# Recognition of a phosphoglycolate phosphatase by a minibinder

A protein surface that mixes acidic and nonpolar side chains poses a chemical problem: a partner must cover the nonpolar groups without stripping water from charges it cannot compensate. Here the surface belonged to phosphoglycolate phosphatase from Solirubrobacterales, and the partner was a helical minibinder of 92 residues. All structures and outcomes were computed, and none was measured at the bench.

Target sequence: MRVMTTAQATIQAVVFDWDGTLMDSKAALLASYHEATTKVLGEPFPVEPADIEQIVQLRALESFTIIARGDQEVYDRVAEAFHDAYRRNAQTTQPFPGTMEMLRALKDAGVKIGIATSKARARMDLEGVRTGINDLVDFSVTGDDVQDAKPAPEAVARAIAGLGVEPGRTLYVGDGPNDVIAGKGASAITVGVSFGFHPAEMREEHPDHVVDTPGEIVALARP

Starting binder: GVEKDLDDIEKQIKKGRKDLEEGKISPSFGLNLDLLEHIEKTMRYGQFKAAMVILRYVLRAKPEKKLEKHWQILIKQFDVVEKQLKKRAENN

Backbone model:
Amino acid sequence: MRVMTTAQATIQAVVFDWDGTLMDSKAALLASYHEATTKVLGEPFPVEPADIEQIVQLRALESFTIIARGDQEVYDRVAEAFHDAYRRNAQTTQPFPGTMEMLRALKDAGVKIGIATSKARARMDLEGVRTGINDLVDFSVTGDDVQDAKPAPEAVARAIAGLGVEPGRTLYVGDGPNDVIAGKGASAITVGVSFGFHPAEMREEHPDHVVDTPGEIVALARP
Amino acid sequence: GVEKDLDDIEKQIKKGRKDLEEGKISPSFGLNLDLLEHIEKTMRYGQFKAAMVILRYVLRAKPEKKLEKHWQILIKQFDVVEKQLKKRAENN
């Protein structure tokens, strides 16, 4: 019996989160918060250690509000100090091993590449221009572009629409629970990466696939 | 259980957003319209842990003004859930 491959959805695009998915940026993010809070408040990261992982998942708006405890002057000073620190600390961030090869393979196969991230565009571009990732991306949606942050589906849905592809033929790849929820809400095929920042919480949201290396994403896109 | 108490917080957040939009209450703790909308959506998508982290630090801030009843209710509800979460962590 011949295998019928025409009934399977051909993957037209892969849309990625940034931090913890393409970019191994956790240390730079944590260092930048630590540096900013030390400068502005006189103490590093004045939150319970158990809360740090949740805070770094948020958009900077929410994170600065938490750190500032609602004080606008503290918020403004932390935001400025964080942005300055991240500009320095992001100079050496690297993609996860295998990421550039994966992106090139997708590009060579004619699979469109998108970004849907809560990160601000200016901070994404510090890394994306330096590493060459931006040259491989066909369309990007950042935290600056959306009304509703992940886990709302807006960023993912807008990336899919901007690429001109069908949600059911799109992989959405992320490392956290918000990625899985947003991808499902956008009707994309959800892929969790185990090498990112939040593998346990990501798995709890039951993505369609879990991968351990970037190369496995190529296999999902070109079965 | 904690699930019902989280639901009560979500309802209070929704009420706060609506009342703030209508001018019935004033912002407090930095809980402006945008942040309340974000918390409400976060809870609607089941991300209660993230929502509780936001509330933990914002609700513990000292307000510059006398607290309206809405915020006093939210603080009580938050304290109940925090106590329950601490008990669950101690039992593990």

Each step made replacements in the reference, meaning the best design so far, which initially was the starting binder.

Step 1. L35M+R56I changed a leucine resting against target T65 and an arginine salt-bridged to target D51. The prediction was a large regression from the reference. No reliable binding arrangement emerged, so neither the flexible methionine nor the lost charge could be singled out.

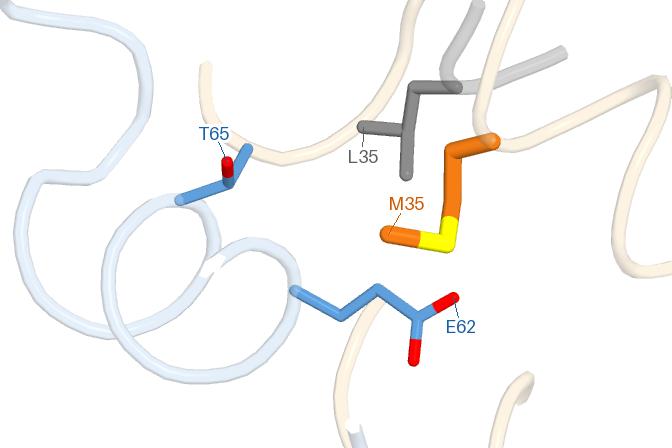
L35M beside target E62 and T65, with the old side chain gray, the new one orange and target residues blue. Throughout, dashed lines are the polar contacts of just the one model drawn; only those that persist from model to model count as bonds in the text.

Step 2. N32Q lengthened a helix 2 side chain that had no steady target contact. The variant was expected to bind more tightly and became the reference. Q32 reached target G70 and the binder shifted, bringing its L31 against target Q72 and Y75. The extra methylene probably supplied the reach for this new seating.

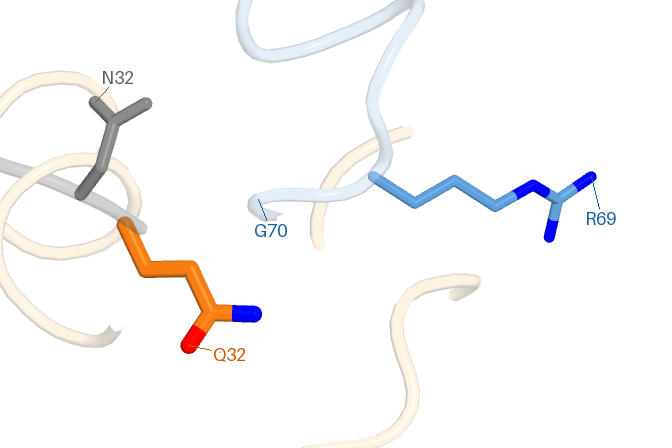
N32Q near target R69 and G70, with the old binder laid onto the new pose.

Step 3. V53W+V81A enlarged a valine touching target D51 and Q54 and trimmed another that had no steady target contact. The pair was predicted to worsen binding. W53 hydrogen-bonded to target D51 and reached I55 and I66, but binder helix 2 lost contacts with target L61, E62 and D148, perhaps the price of accommodating the ring.

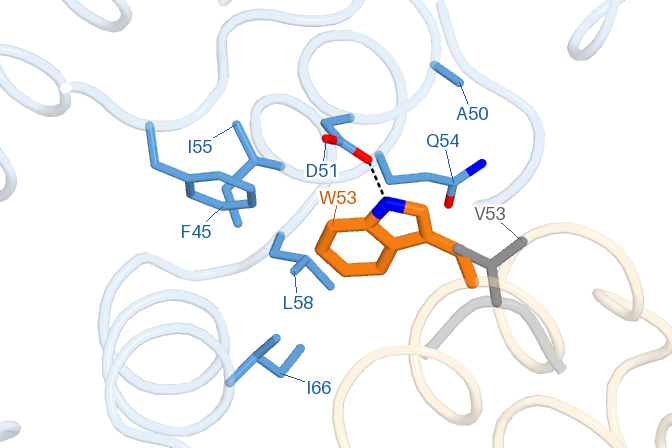
V53W among target D51, Q54, I55 and I66.

Step 4. A50S+V53W combined the same enlargement with a hydroxyl at binder A50, whose backbone hydrogen-bonded to target Q54. Modelled binding weakened. S50 also bonded to Q54 and W53 made the same contacts as before, while binder I54 left target L58. Local gains apparently did not add up to a better fit.

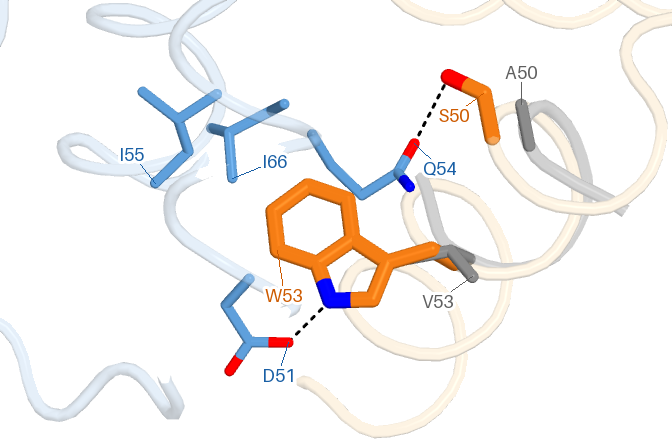
A50S+V53W near target D51, Q54, I55 and I66.

Step 5. Q47N+Y57F shortened a glutamine touching target I181 and hydrogen-bonded to E205, and altered a tyrosine that lay against target V47, I55 and I66 while bonding to D51 and the E48 backbone. Predicted affinity was compromised. N47 bonded to target N178 instead, and F57 added target F45 but lost the tyrosine's hydrogen bonds. Covering D51 without a donor may have been costly, although neither replacement was tried alone.

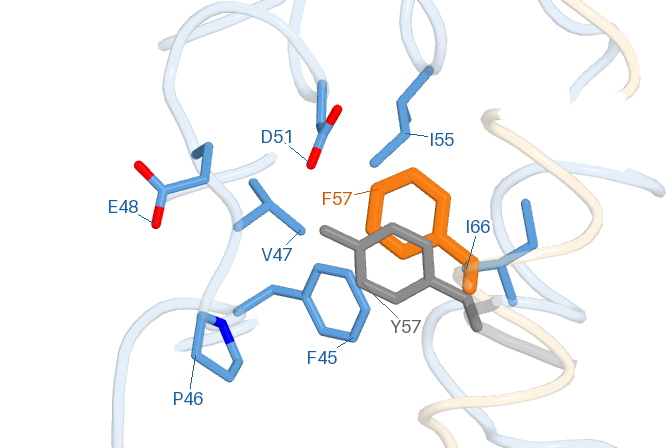
Y57F near target F45, V47, E48, D51 and I66.

Step 6. V53W alone replaced the valine beside target D51 and Q54. It was estimated to diminish binding. The indole again bonded to D51 and reached I66, while binder D34 and L35 lost target L61 and E62. The tryptophan was thus unfavorable by itself in this reference, possibly because it disturbed the seating of helix 2.

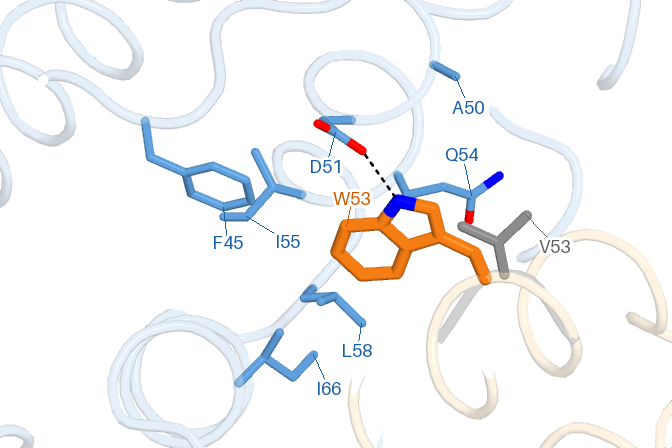
V53W with target D51, Q54 and I66.

Step 7. L35K+I54V changed a leucine lying against target E62, T65 and I66 and an isoleucine touching target L58. The computed result fell far below the reference, with no dependable placement of the binder. Burying a charge and shrinking a nonpolar contact were both plausible causes.

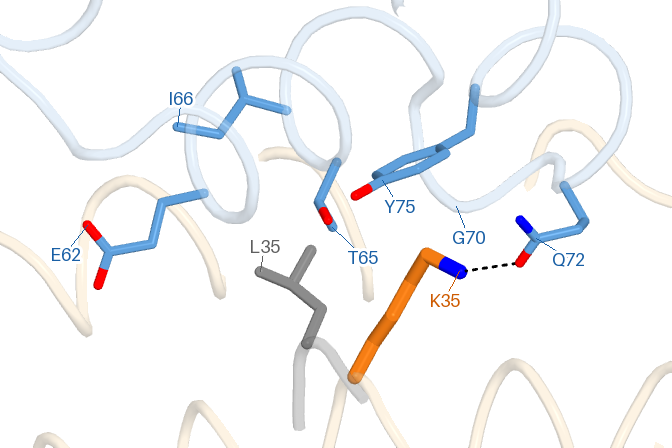
L35K near target E62, T65 and I66.

Step 8. Y57N+A61W shrank the tyrosine that bonded to target D51 and the E48 backbone, and enlarged a loop alanine touching target R69. The variant was expected to bind more tightly, and both replacements were carried forward. N57 kept the hydrogen bonds while giving up the ring's packing, and W61 spread across target T65, I66, R69 and G70. Moving aromatic bulk to the loop probably covered this patch better, though the two contributions were not separated.

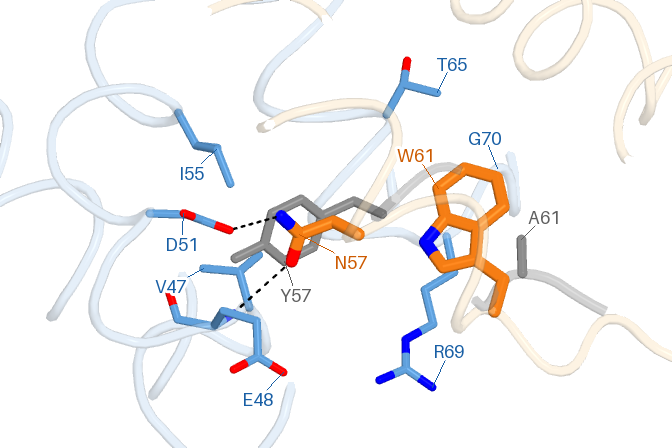
Y57N+A61W with target E48, D51, T65, R69 and G70.

Step 9. H38R+R60K replaced a histidine against target E62 and an arginine salt-bridged to target E48. The prediction was for poorer binding. R38 paired with E62 and bonded to the target's K150 backbone, but approached the like charge of target R59, and K60 made no steady contact. Repulsion or the lost E48 bridge could have outweighed the gains.

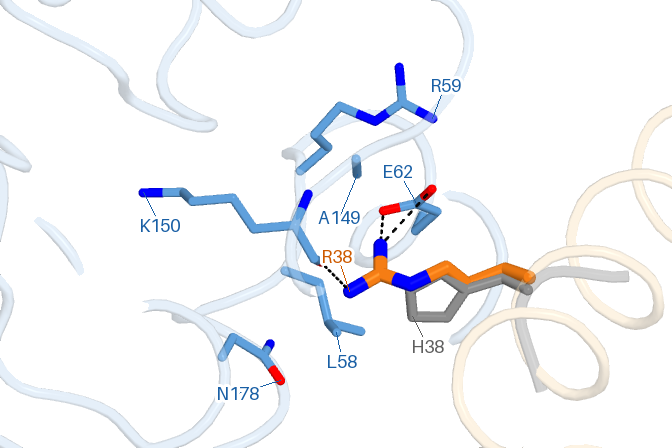
H38R near target R59, E62 and K150.

Step 10. L31Y+V53K changed a leucine against target G70, Q72 and Y75 and a valine against target D51, Q54 and I55. Modelled binding weakened greatly, and no trustworthy complex was obtained. The tyrosine may have been too bulky, or the lysine ill suited to partly nonpolar surroundings despite the nearby acid.

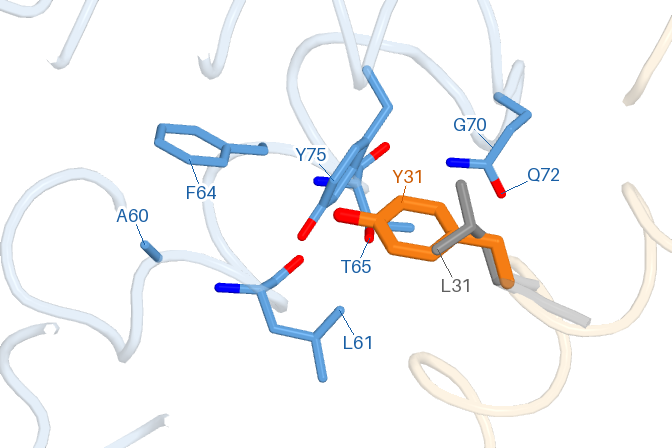
L31Y near target G70, Q72 and Y75, with the variant laid onto the earlier design's pose.

Step 11. A50S+V53W returned, now alongside binder N57 and W61; the alanine only grazed target Q54, and the valine touched D51, Q54 and I55. Predicted affinity improved, making this the reference. S50 remained marginal, while W53 bonded to target D51 and added F45 and I66. Elsewhere, binder Q47 bonded to target N178 and binder K49 paired with E201, although binder R56 lost its bridge to D51. Since this pair had fared worse in step 4, the replacements from step 8 presumably allowed a different fit.

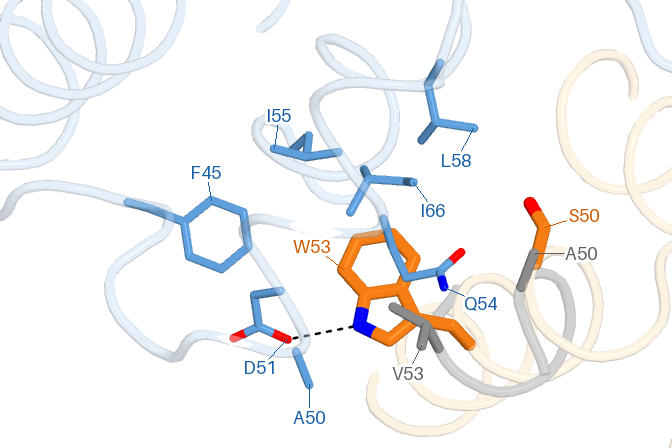
A50S+V53W with target F45, D51, Q54, I55 and I66.

Step 12. K15E reversed a charge on helix 1 that had no steady target contact. Binding was estimated to diminish. E15 made no contact either, yet the bonds from binder Q47 and K49 to target N178 and E201 disappeared. Local contacts did not explain this; added negative charge facing an acidic target was one possibility.

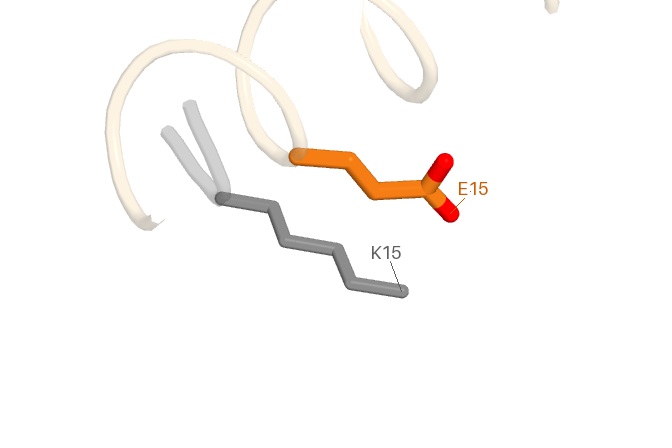
K15E, with no target residue close enough to be drawn.

Step 13. L31Y alone replaced the leucine against target Q72 and Y75. The prediction was a large regression. Y31 retained Q72 but lost Y75, suggesting that the rigid ring could not settle where the branched leucine had. This replacement might therefore have sufficed to cause the result in step 10.

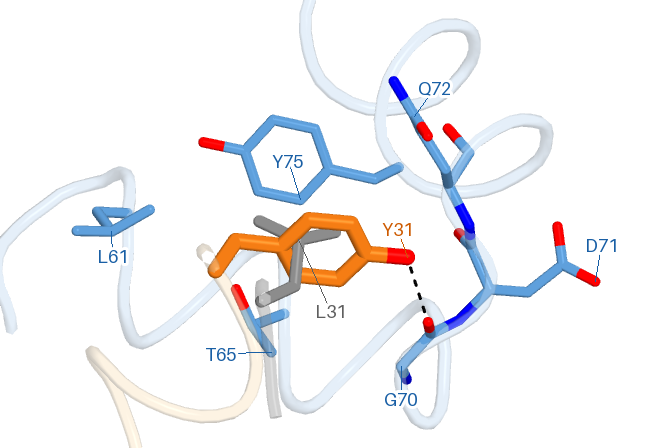
L31Y beside target Q72 and Y75.

Step 14. N57Y+K66W restored tyrosine where asparagine touched target I66, and replaced a helix 4 lysine with no steady target contact. The variant was expected to bind less tightly. Y57 kept I66, reached target F45 and bonded to D51, while binder W66 found no steady partner. These contacts did not account for the decline.

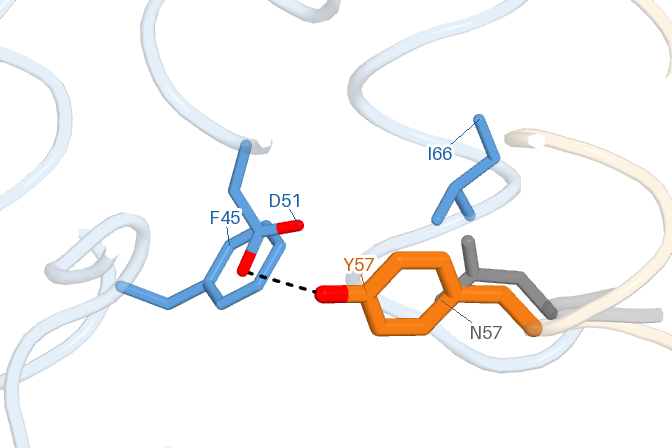
N57Y with target F45, D51 and I66.

Step 15. N57Y alone replaced the asparagine against target I66. It was predicted to leave binding about the same, and the reference kept N57. The tyrosine made the same contacts as in step 14, which implicated K66W in that decline, perhaps through an exposed ring or a lost positive charge. Because Y57 and W53 coexisted here, simple crowding between them could not explain the earlier tryptophan results.

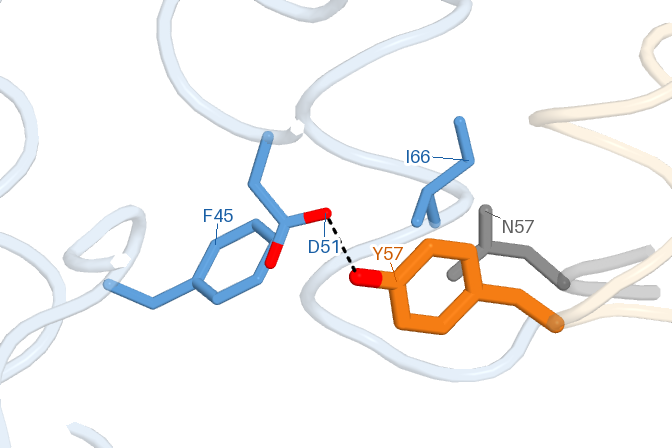
N57Y alone, beside target F45, D51 and I66.

Step 16. S28L+L31F changed a serine hydrogen-bonded to the target's Q72 backbone and the leucine against Q72 and Y75. Modelled binding weakened greatly. L28 touched Q72 without the hydrogen bond, and F31 met target T65, G70 and Q72 but missed Y75. This echoed the tyrosine's poor fit, although losing the serine hydroxyl may also have mattered.

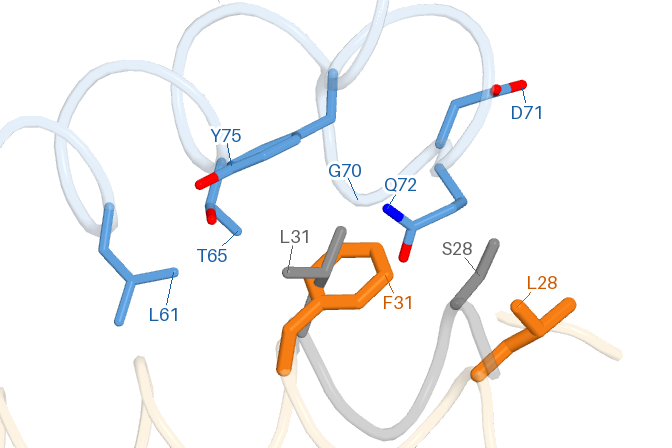
S28L+L31F near target T65, G70, Q72 and Y75.

The best design was that of step 11, carrying N32Q, A50S, V53W, Y57N and A61W. It was predicted to bind far better than the starting binder, through a confidently modelled interface.

Final binder: GVEKDLDDIEKQIKKGRKDLEEGKISPSFGLQLDLLEHIEKTMRYGQFKSAMWILRNVLRWKPEKKLEKHWQILIKQFDVVEKQLKKRAENN

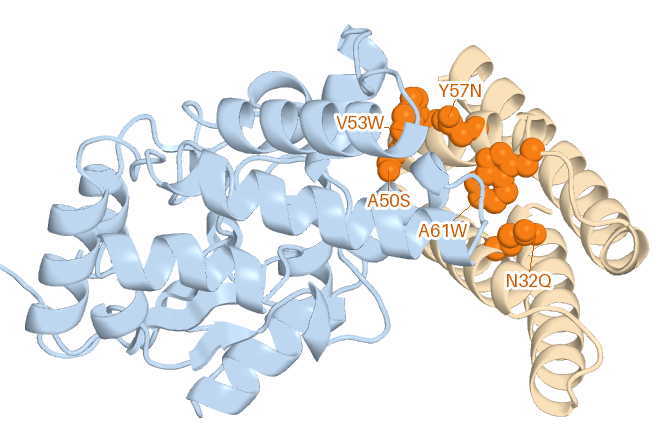
The final complex, with the target pale blue, the binder pale orange and side chains that differ from the start as orange spheres.

Along binder helix 2, the predictions favored leucine at 31 against target Q72 and Y75, and glutamine at 32 reaching G70. They were also consistent with keeping the S28 hydrogen bond and L35 against target E62, T65 and I66, though these were changed only in pairs. Further along, binder H38 met target E62, binder Y45 and Q47 covered the region around P151, and binder K41 and K49 answered the acids D148, E53 and E201.

On helix 3 and the following loop, the predictions favored tryptophan at 61 over target T65, R69 and G70, introduced together with N57. Tryptophan at 53, covering target F45, I55 and I66 while donating a hydrogen bond to D51, was favored only in that setting and with S50. Position 57 then accepted asparagine or tyrosine. The predictions argued against aromatic rings at 31, against K15E and K66W away from the interface, and, less certainly, against replacing L35 or giving up polar groups that served the target's acids.